The site in question posed a mixed chemical problem: a binder had to cover a patch of leucines, prolines and other nonpolar side chains while also accommodating the polar and charged groups in and around it. It belongs to a putative xanthine-guanine phosphoribosyltransferase from Thermoproteaceae. All structures and binding outcomes here were computed, and none was measured in an experiment.

Target sequence: MAIVEVGGVKVRFISWAEGIALSEALARRIEGDGYKPEVIVAISRGGLVPARIISDVLGVDDVISMGVKYWGLAQRRAERPLLYHSIEPGVIRDRKVLVVDEVADTGHTLMLAKNLLDLIGAAQIKTAVLHLKTTSQLTPDYYAERIEEWVWISYPWSRYEDLREFKKRGHDISKYIEKIC

Starting minibinder, 92 residues: SEQQRINQKFFDRFKRILDEEKATVDINAMDEDELEFYLSFMEESFGVAVKHAEGEPGNTEDQLPQIAVLRKDLDEFIERIKAQLEEVKAAN

The predicted pose of the binder on its target:
Amino acid sequence: MAIVEVGGVKVRFISWAEGIALSEALARRIEGDGYKPEVIVAISRGGLVPARIISDVLGVDDVISMGVKYWGLAQRRAERPLLYHSIEPGVIRDRKVLVVDEVADTGHTLMLAKNLLDLIGAAQIKTAVLHLKTTSQLTPDYYAERIEEWVWISYPWSRYEDLREFKKRGHDISKYIEKIC
Amino acid sequence: SEQQRINQKFFDRFKRILDEEKATVDINAMDEDELEFYLSFMEESFGVAVKHAEGEPGNTEDQLPQIAVLRKDLDEFIERIKAQLEEVKAAN
């Protein structure tokens, strides 16, 4: 879908059909590379939906999640990642892992996930996102689409969070969400 | 035991990765924002991993001192990061 401007913010609204297509395209890239993950680690929450679709395409039974959120002071100058639930090490040890998220903005979430999974003893770790922003310090091993850093990507599985966030900014995006869902 | 073998593999891997991390990263070249991120990165990865090891069942009396050495090694590096962060904050 084309980019729309809402309150000075460039927004790309992703439909469910497009979200599914991007996830399947990502899975086909992973498959075409010959990488055969034995477990998929979804970055909660946004990574859960693409991870579920990719798991189906690749035939991977083991899908688990990892929770990362960002916290800081009111006048925050830096990102401070916080792991709010851990991964069972036994599911990771000696296995090929695929880490899935919806977007790589700074790359920091993927960096943290890779380091922790490596320490736990994963045999191999590769990363995949639907969208790679130009601001990312880490290039994922796989991405479906590259996008400019200033574009707000509104995923269909997060539409109510986006409705609330734009409402806080004084804008109602319901007409755009209704058209593309 | 199998659990003791798994735990020993973790200790060896943790030490190797931490040593490599310390050898490749130059914290003196980092600015304030980079140090803030890096501190949290170390705590939420290496810190979480060593905490798992401390809570793991099946650690023998011989393995508990190894965990303590790993914890001390990590804490010393984290203290270096904190010291550098304070130095950079004072200069700004």

The binder met the target mainly through its first two helices. Each mutant carried one swap and was compared with the baseline, meaning the best design up to that point.

### Mutant 1: D33Y

When D33Y was modeled, the complex with the target was strongly destabilized. The binder's D33, on helix 2, had only grazed target A78, yet with tyrosine there the binder could not be placed reliably. The ring may have been too bulky beside that target loop, or the negative charge may have been useful, but the one faint contact did not explain so large a loss.

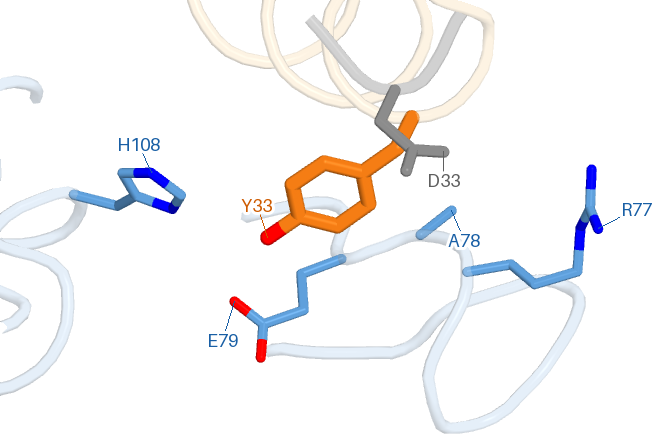
D33Y, with the old side chain in gray, the new one in orange, and target R77, A78, E79 and H108 in blue. Throughout, dashed lines are the polar contacts of just the one model drawn; some don't hold up in repeat predictions, and the text doesn't count them.

### Mutant 2: V48E

The binder bearing V48E was predicted to stick to the target far worse than the baseline. V48, on binder helix 2, had rested against target L83 and L116, and the glutamate version gave no dependable binding arrangement. Leucines offer a carboxylate nothing to replace the water it sheds, so the cost of burying a charge was the likely cause.

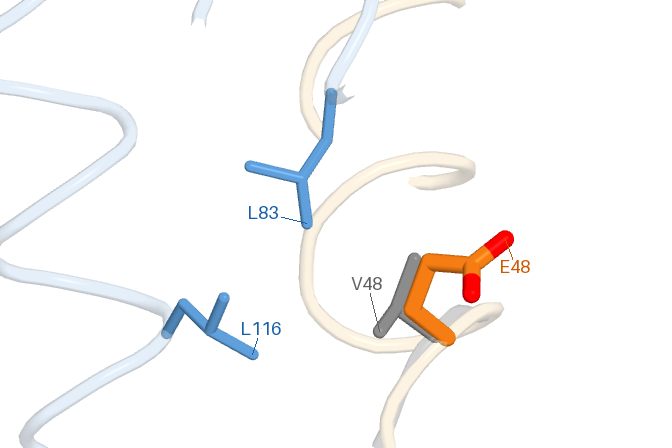
V48E laid onto the earlier design's pose, beside target L83 and L116.

### Mutant 3: F37Y

Benchmarked against the baseline, the F37Y mutant ranked far lower for predicted binding. The phenylalanine, on binder helix 2, had lain against target P81 and H108, whereas the mutant's position on the target was uncertain. Tyrosine adds only a hydroxyl, which suggests that the tip of the ring lacked either spare room or a suitable hydrogen-bond partner.

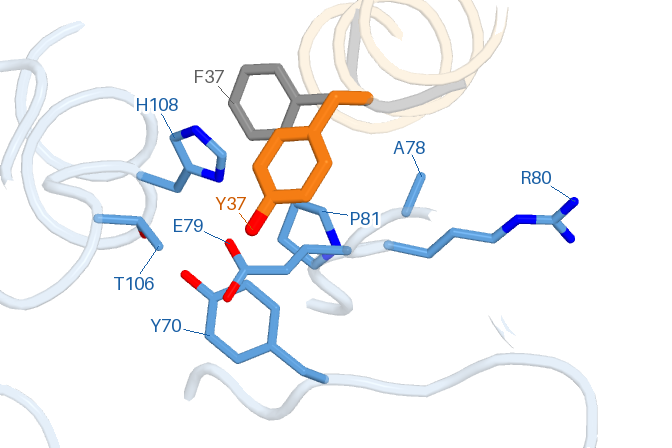
F37Y laid onto the earlier design's pose, among target residues including Y70, P81, T106 and H108.

### Mutant 4: E44L

The modeled grip of the E44L mutant on the target tightened greatly. On binder helix 2, E44 had touched target L82 and L112 and hydrogen-bonded to the backbone of L83. Leucine gave up that bond and nestled among target P81, L82, L83 and L112, while binder S40 lost contact with target R80. In such greasy surroundings, the hydrogen bond had probably not repaid the cost of partly burying a charge. E44L was carried forward into the baseline.

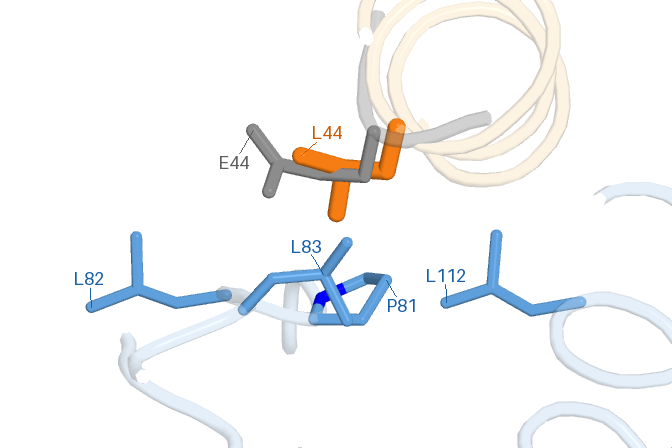
E44L with target P81, L82, L83 and L112.

### Mutant 5: F41V

The F41V mutant's affinity was estimated to be far lower than that of the new baseline. F41, on binder helix 2, had covered target M111, L112 and N115, but valine scarcely reached the last two.

Elsewhere, binder F14 lost contact with target L119, binder I17 with target D118, and binder S45 lost its hydrogen bond to target N115. Binder V48 gained contact with target L83, and binder K89 came near the like-charged target R76. Removing the large ring seems to have left a gap and shifted the surrounding interface.

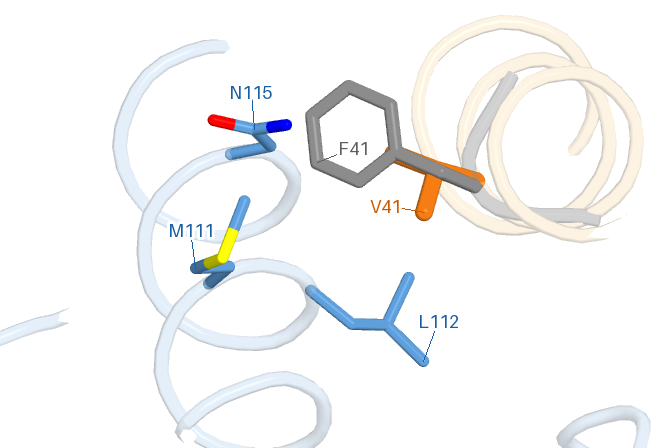
F41V facing target M111, L112 and N115.

### Mutant 6: S45A

Modeling S45A gave a much less stable complex. The serine, on binder helix 2, had hydrogen-bonded to target N115 and fitted against both N115 and L116. With alanine, no trustworthy placement emerged. Alanine suits a helix well and lacks only the hydroxyl, so the missing bond to the asparagine's amide was the most plausible reason.

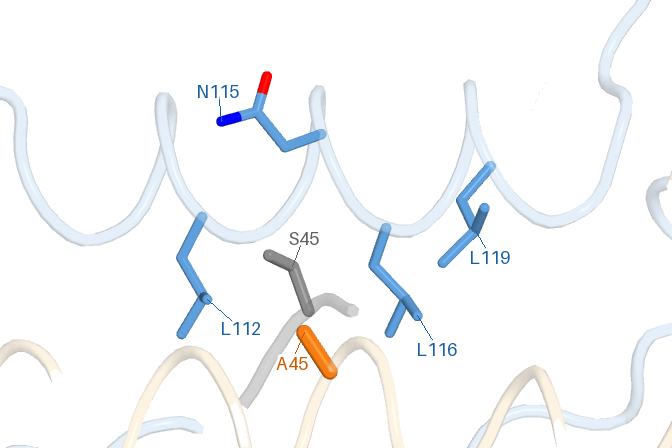
S45A with target L112, N115, L116 and L119.

### Mutant 7: F46I

With F46I, the binder was expected to hold the target far less well than the baseline did. F46, on binder helix 2, had leaned on target L119, and the mutant had no well-defined bound position. Isoleucine is also hydrophobic, but it is shorter and branches near the backbone, so it may have failed to fill the space the ring had occupied.

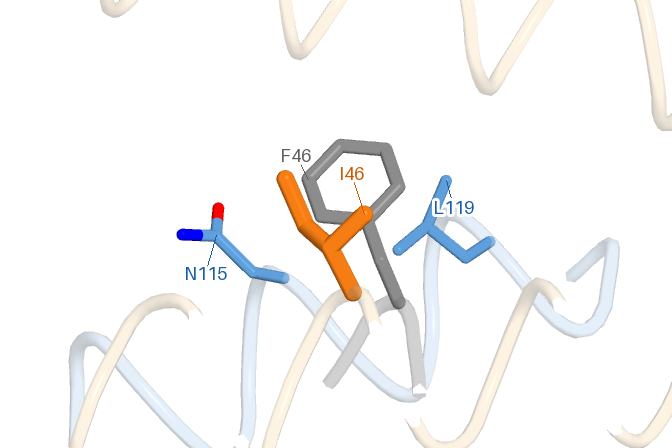
F46I next to target N115 and L119.

### Mutant 8: L44F

Set against the baseline, L44F ranked much lower for computed binding. Like the leucine, the binder's new ring touched target L82, L83 and L112, but it lost P81 and reached V68 and L116. Reaching farther did not make for a better fit, perhaps because the rigid ring was too large to settle comfortably there.

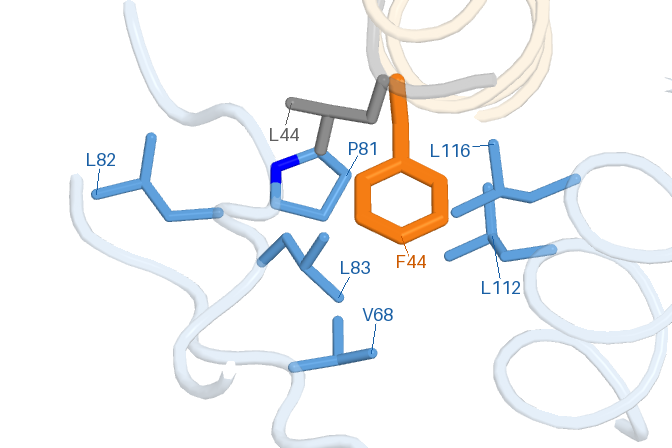
L44F among target V68, P81, L82, L83, L112 and L116.

### Mutant 9: I17K

The predicted grip on the target tightened with I17K. On binder helix 1, isoleucine had sat against target D118 and L119. Lysine kept both contacts and added a salt bridge to D118 and a hydrogen bond to target N115, although binder R13 no longer touched target G121. Lysine probably suited this spot because its hydrocarbon stem could lie along the leucine while its charged tip served the polar neighbors. I17K joined E44L in the baseline.

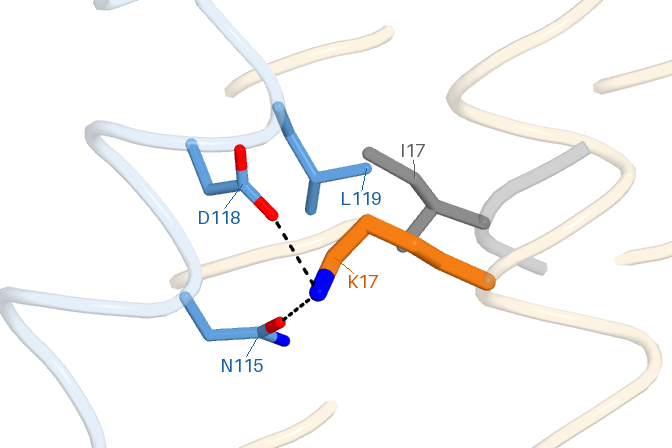
I17K with target N115, D118 and L119.

### Mutant 10: E36Y

The estimated affinity of the E36Y mutant was close to that of the updated baseline. E36, on binder helix 2, had lain against target R80 and formed a salt bridge with it, while tyrosine rested on target R76 instead. Either the new contact offset the old one, or neither contributed much. The glutamate stayed.

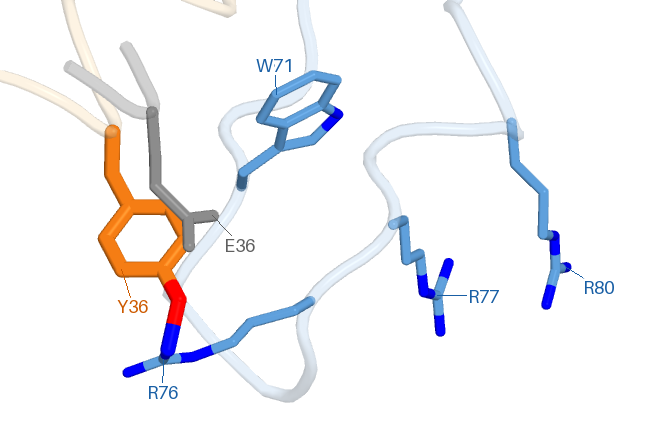
E36Y near target W71, R76, R77 and R80.

### Mutant 11: E32W

When E32W was modeled, the stability of the complex was essentially unaffected. E32, on binder helix 2, had no lasting contact with the target, whereas tryptophan reached target R76. Binder R13 also regained target G121, and binder E36 touched target L73. These additions may have been too peripheral to matter, and the swap was not kept.

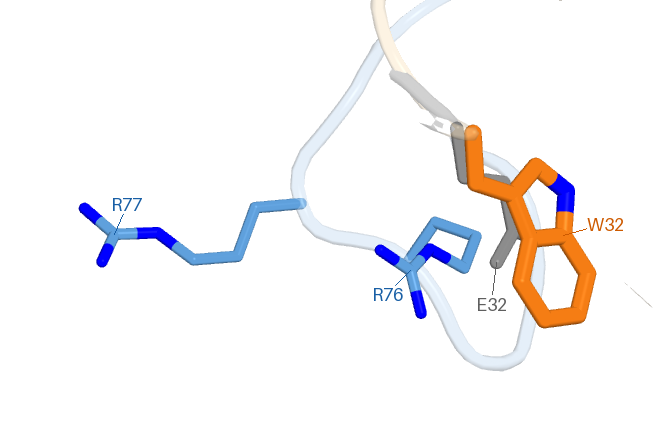
E32W beside target R76 and R77.

### Mutant 12: E32L

The binder bearing E32L was predicted to stick about as well as the baseline. Neither glutamate nor leucine engaged the target consistently from this position. The salt bridge between binder E36 and target R80 disappeared at no evident cost, another hint that it was dispensable. The baseline was unchanged.

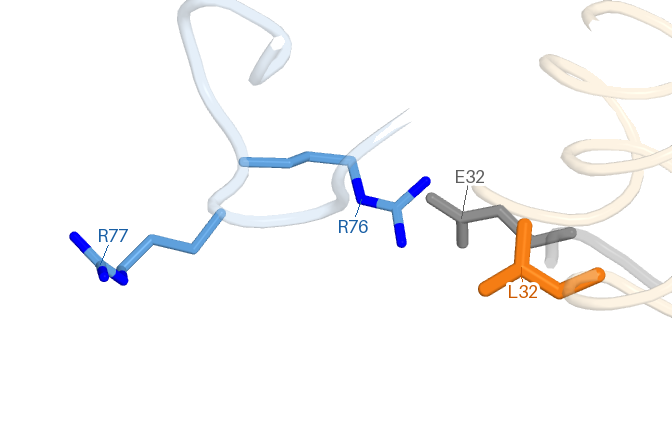
E32L with target R76 and R77.

### Mutant 13: E43Q

Compared with the baseline, E43Q ranked about equally for predicted binding. Position 43, on binder helix 2, made no persistent target contact as either the acid or the amide. Binder D33 picked up packing and a salt bridge with target R77, but with no clear benefit, so the swap was not carried forward.

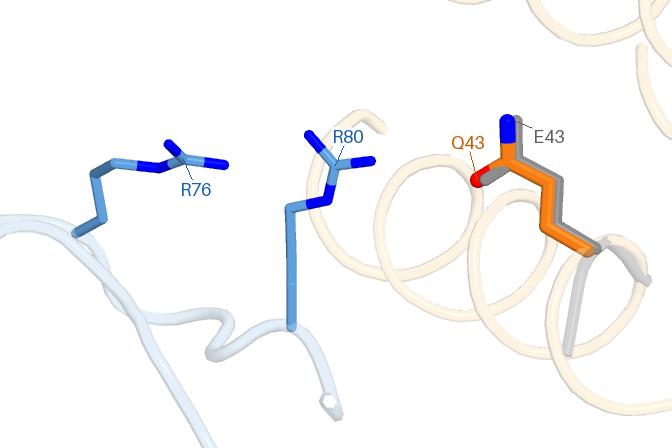
E43Q near target R76 and R80.

### Mutant 14: H52L

The computed grip of the H52L mutant neither tightened nor loosened appreciably. H52, on binder helix 2, had hydrogen-bonded to the backbone of target I87 and touched target P89 and I120, of which leucine kept only I120. Binder F37 traded target P81 for M111, and binder E36 lost its salt bridge to target R80. The contacts did not explain why these losses were tolerated. The baseline kept its histidine.

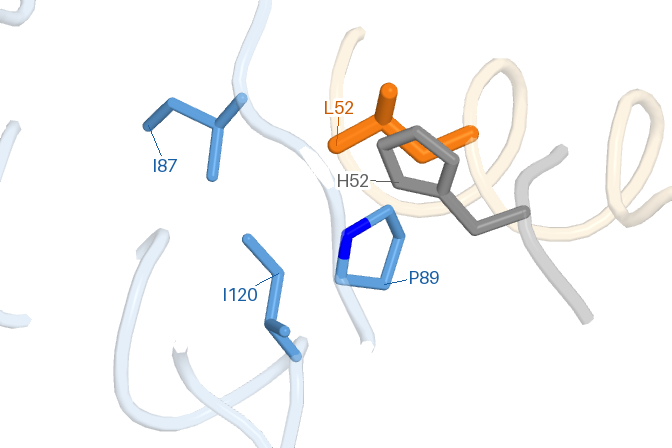
H52L with target I87, P89 and I120.

### Mutant 15: L44I

The L44I mutant's affinity was estimated to be lower than the baseline's. At binder position 44, both isomers touched target P81, L82, L83 and L112, so the contacts alone did not account for the drop. Isoleucine's branch near the backbone may have fitted less snugly or suited the helix less well. Leucine stayed.

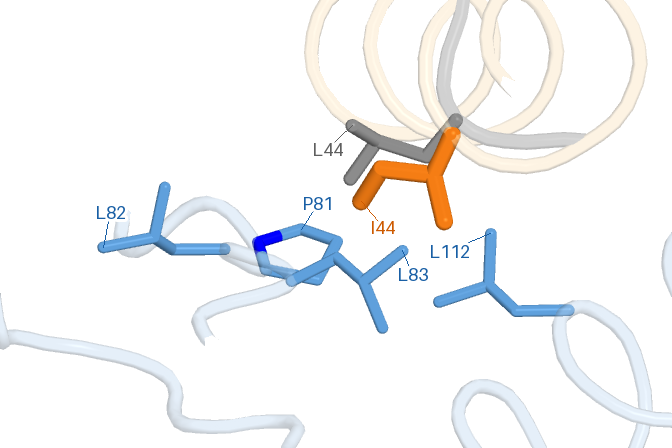
L44I among target P81, L82, L83 and L112.

The best design overall carried E44L and I17K. It ranked far above the start for predicted binding, and its interface was modeled with confidence.

Final sequence: SEQQRINQKFFDRFKRKLDEEKATVDINAMDEDELEFYLSFMELSFGVAVKHAEGEPGNTEDQLPQIAVLRKDLDEFIERIKAQLEEVKAAN

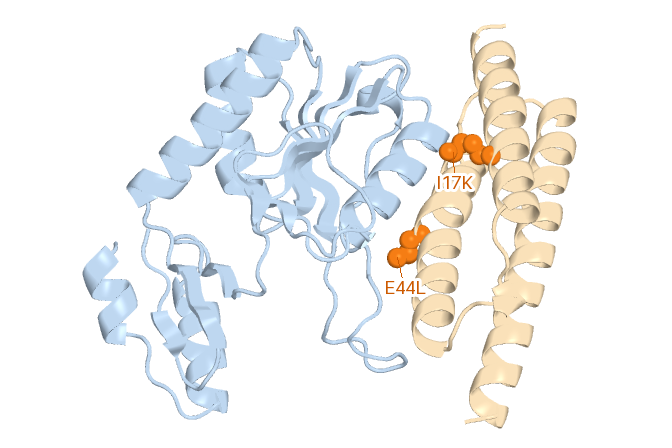
The whole final complex, with the target in pale blue, the binder in pale orange, and the side chains changed by E44L and I17K as orange spheres.

Against this target, the predictions favored a closely fitted hydrophobic face on binder helix 2. It placed F37 against target P81 and H108, F41 over target M111 and L112, F46 on target L119, and V48 on target L116. At binder position 44, facing target P81 to L83 and L112, leucine outranked glutamate, phenylalanine and isoleucine, so shape appeared to matter along with hydrophobicity.

The predictions also favored polar groups at the target's N115 and D118: binder S45 hydrogen-bonded to the asparagine, and K17 on helix 1 engaged both. The swaps tried at binder positions 32, 36, 43 and 52 made little difference, even when they added contacts. On this evidence, the things to avoid in the binder were a negative charge at 44 or 48, smaller branched residues in place of the rings at 41 and 46, tyrosine at 33 or 37, and loss of the hydroxyl at 45.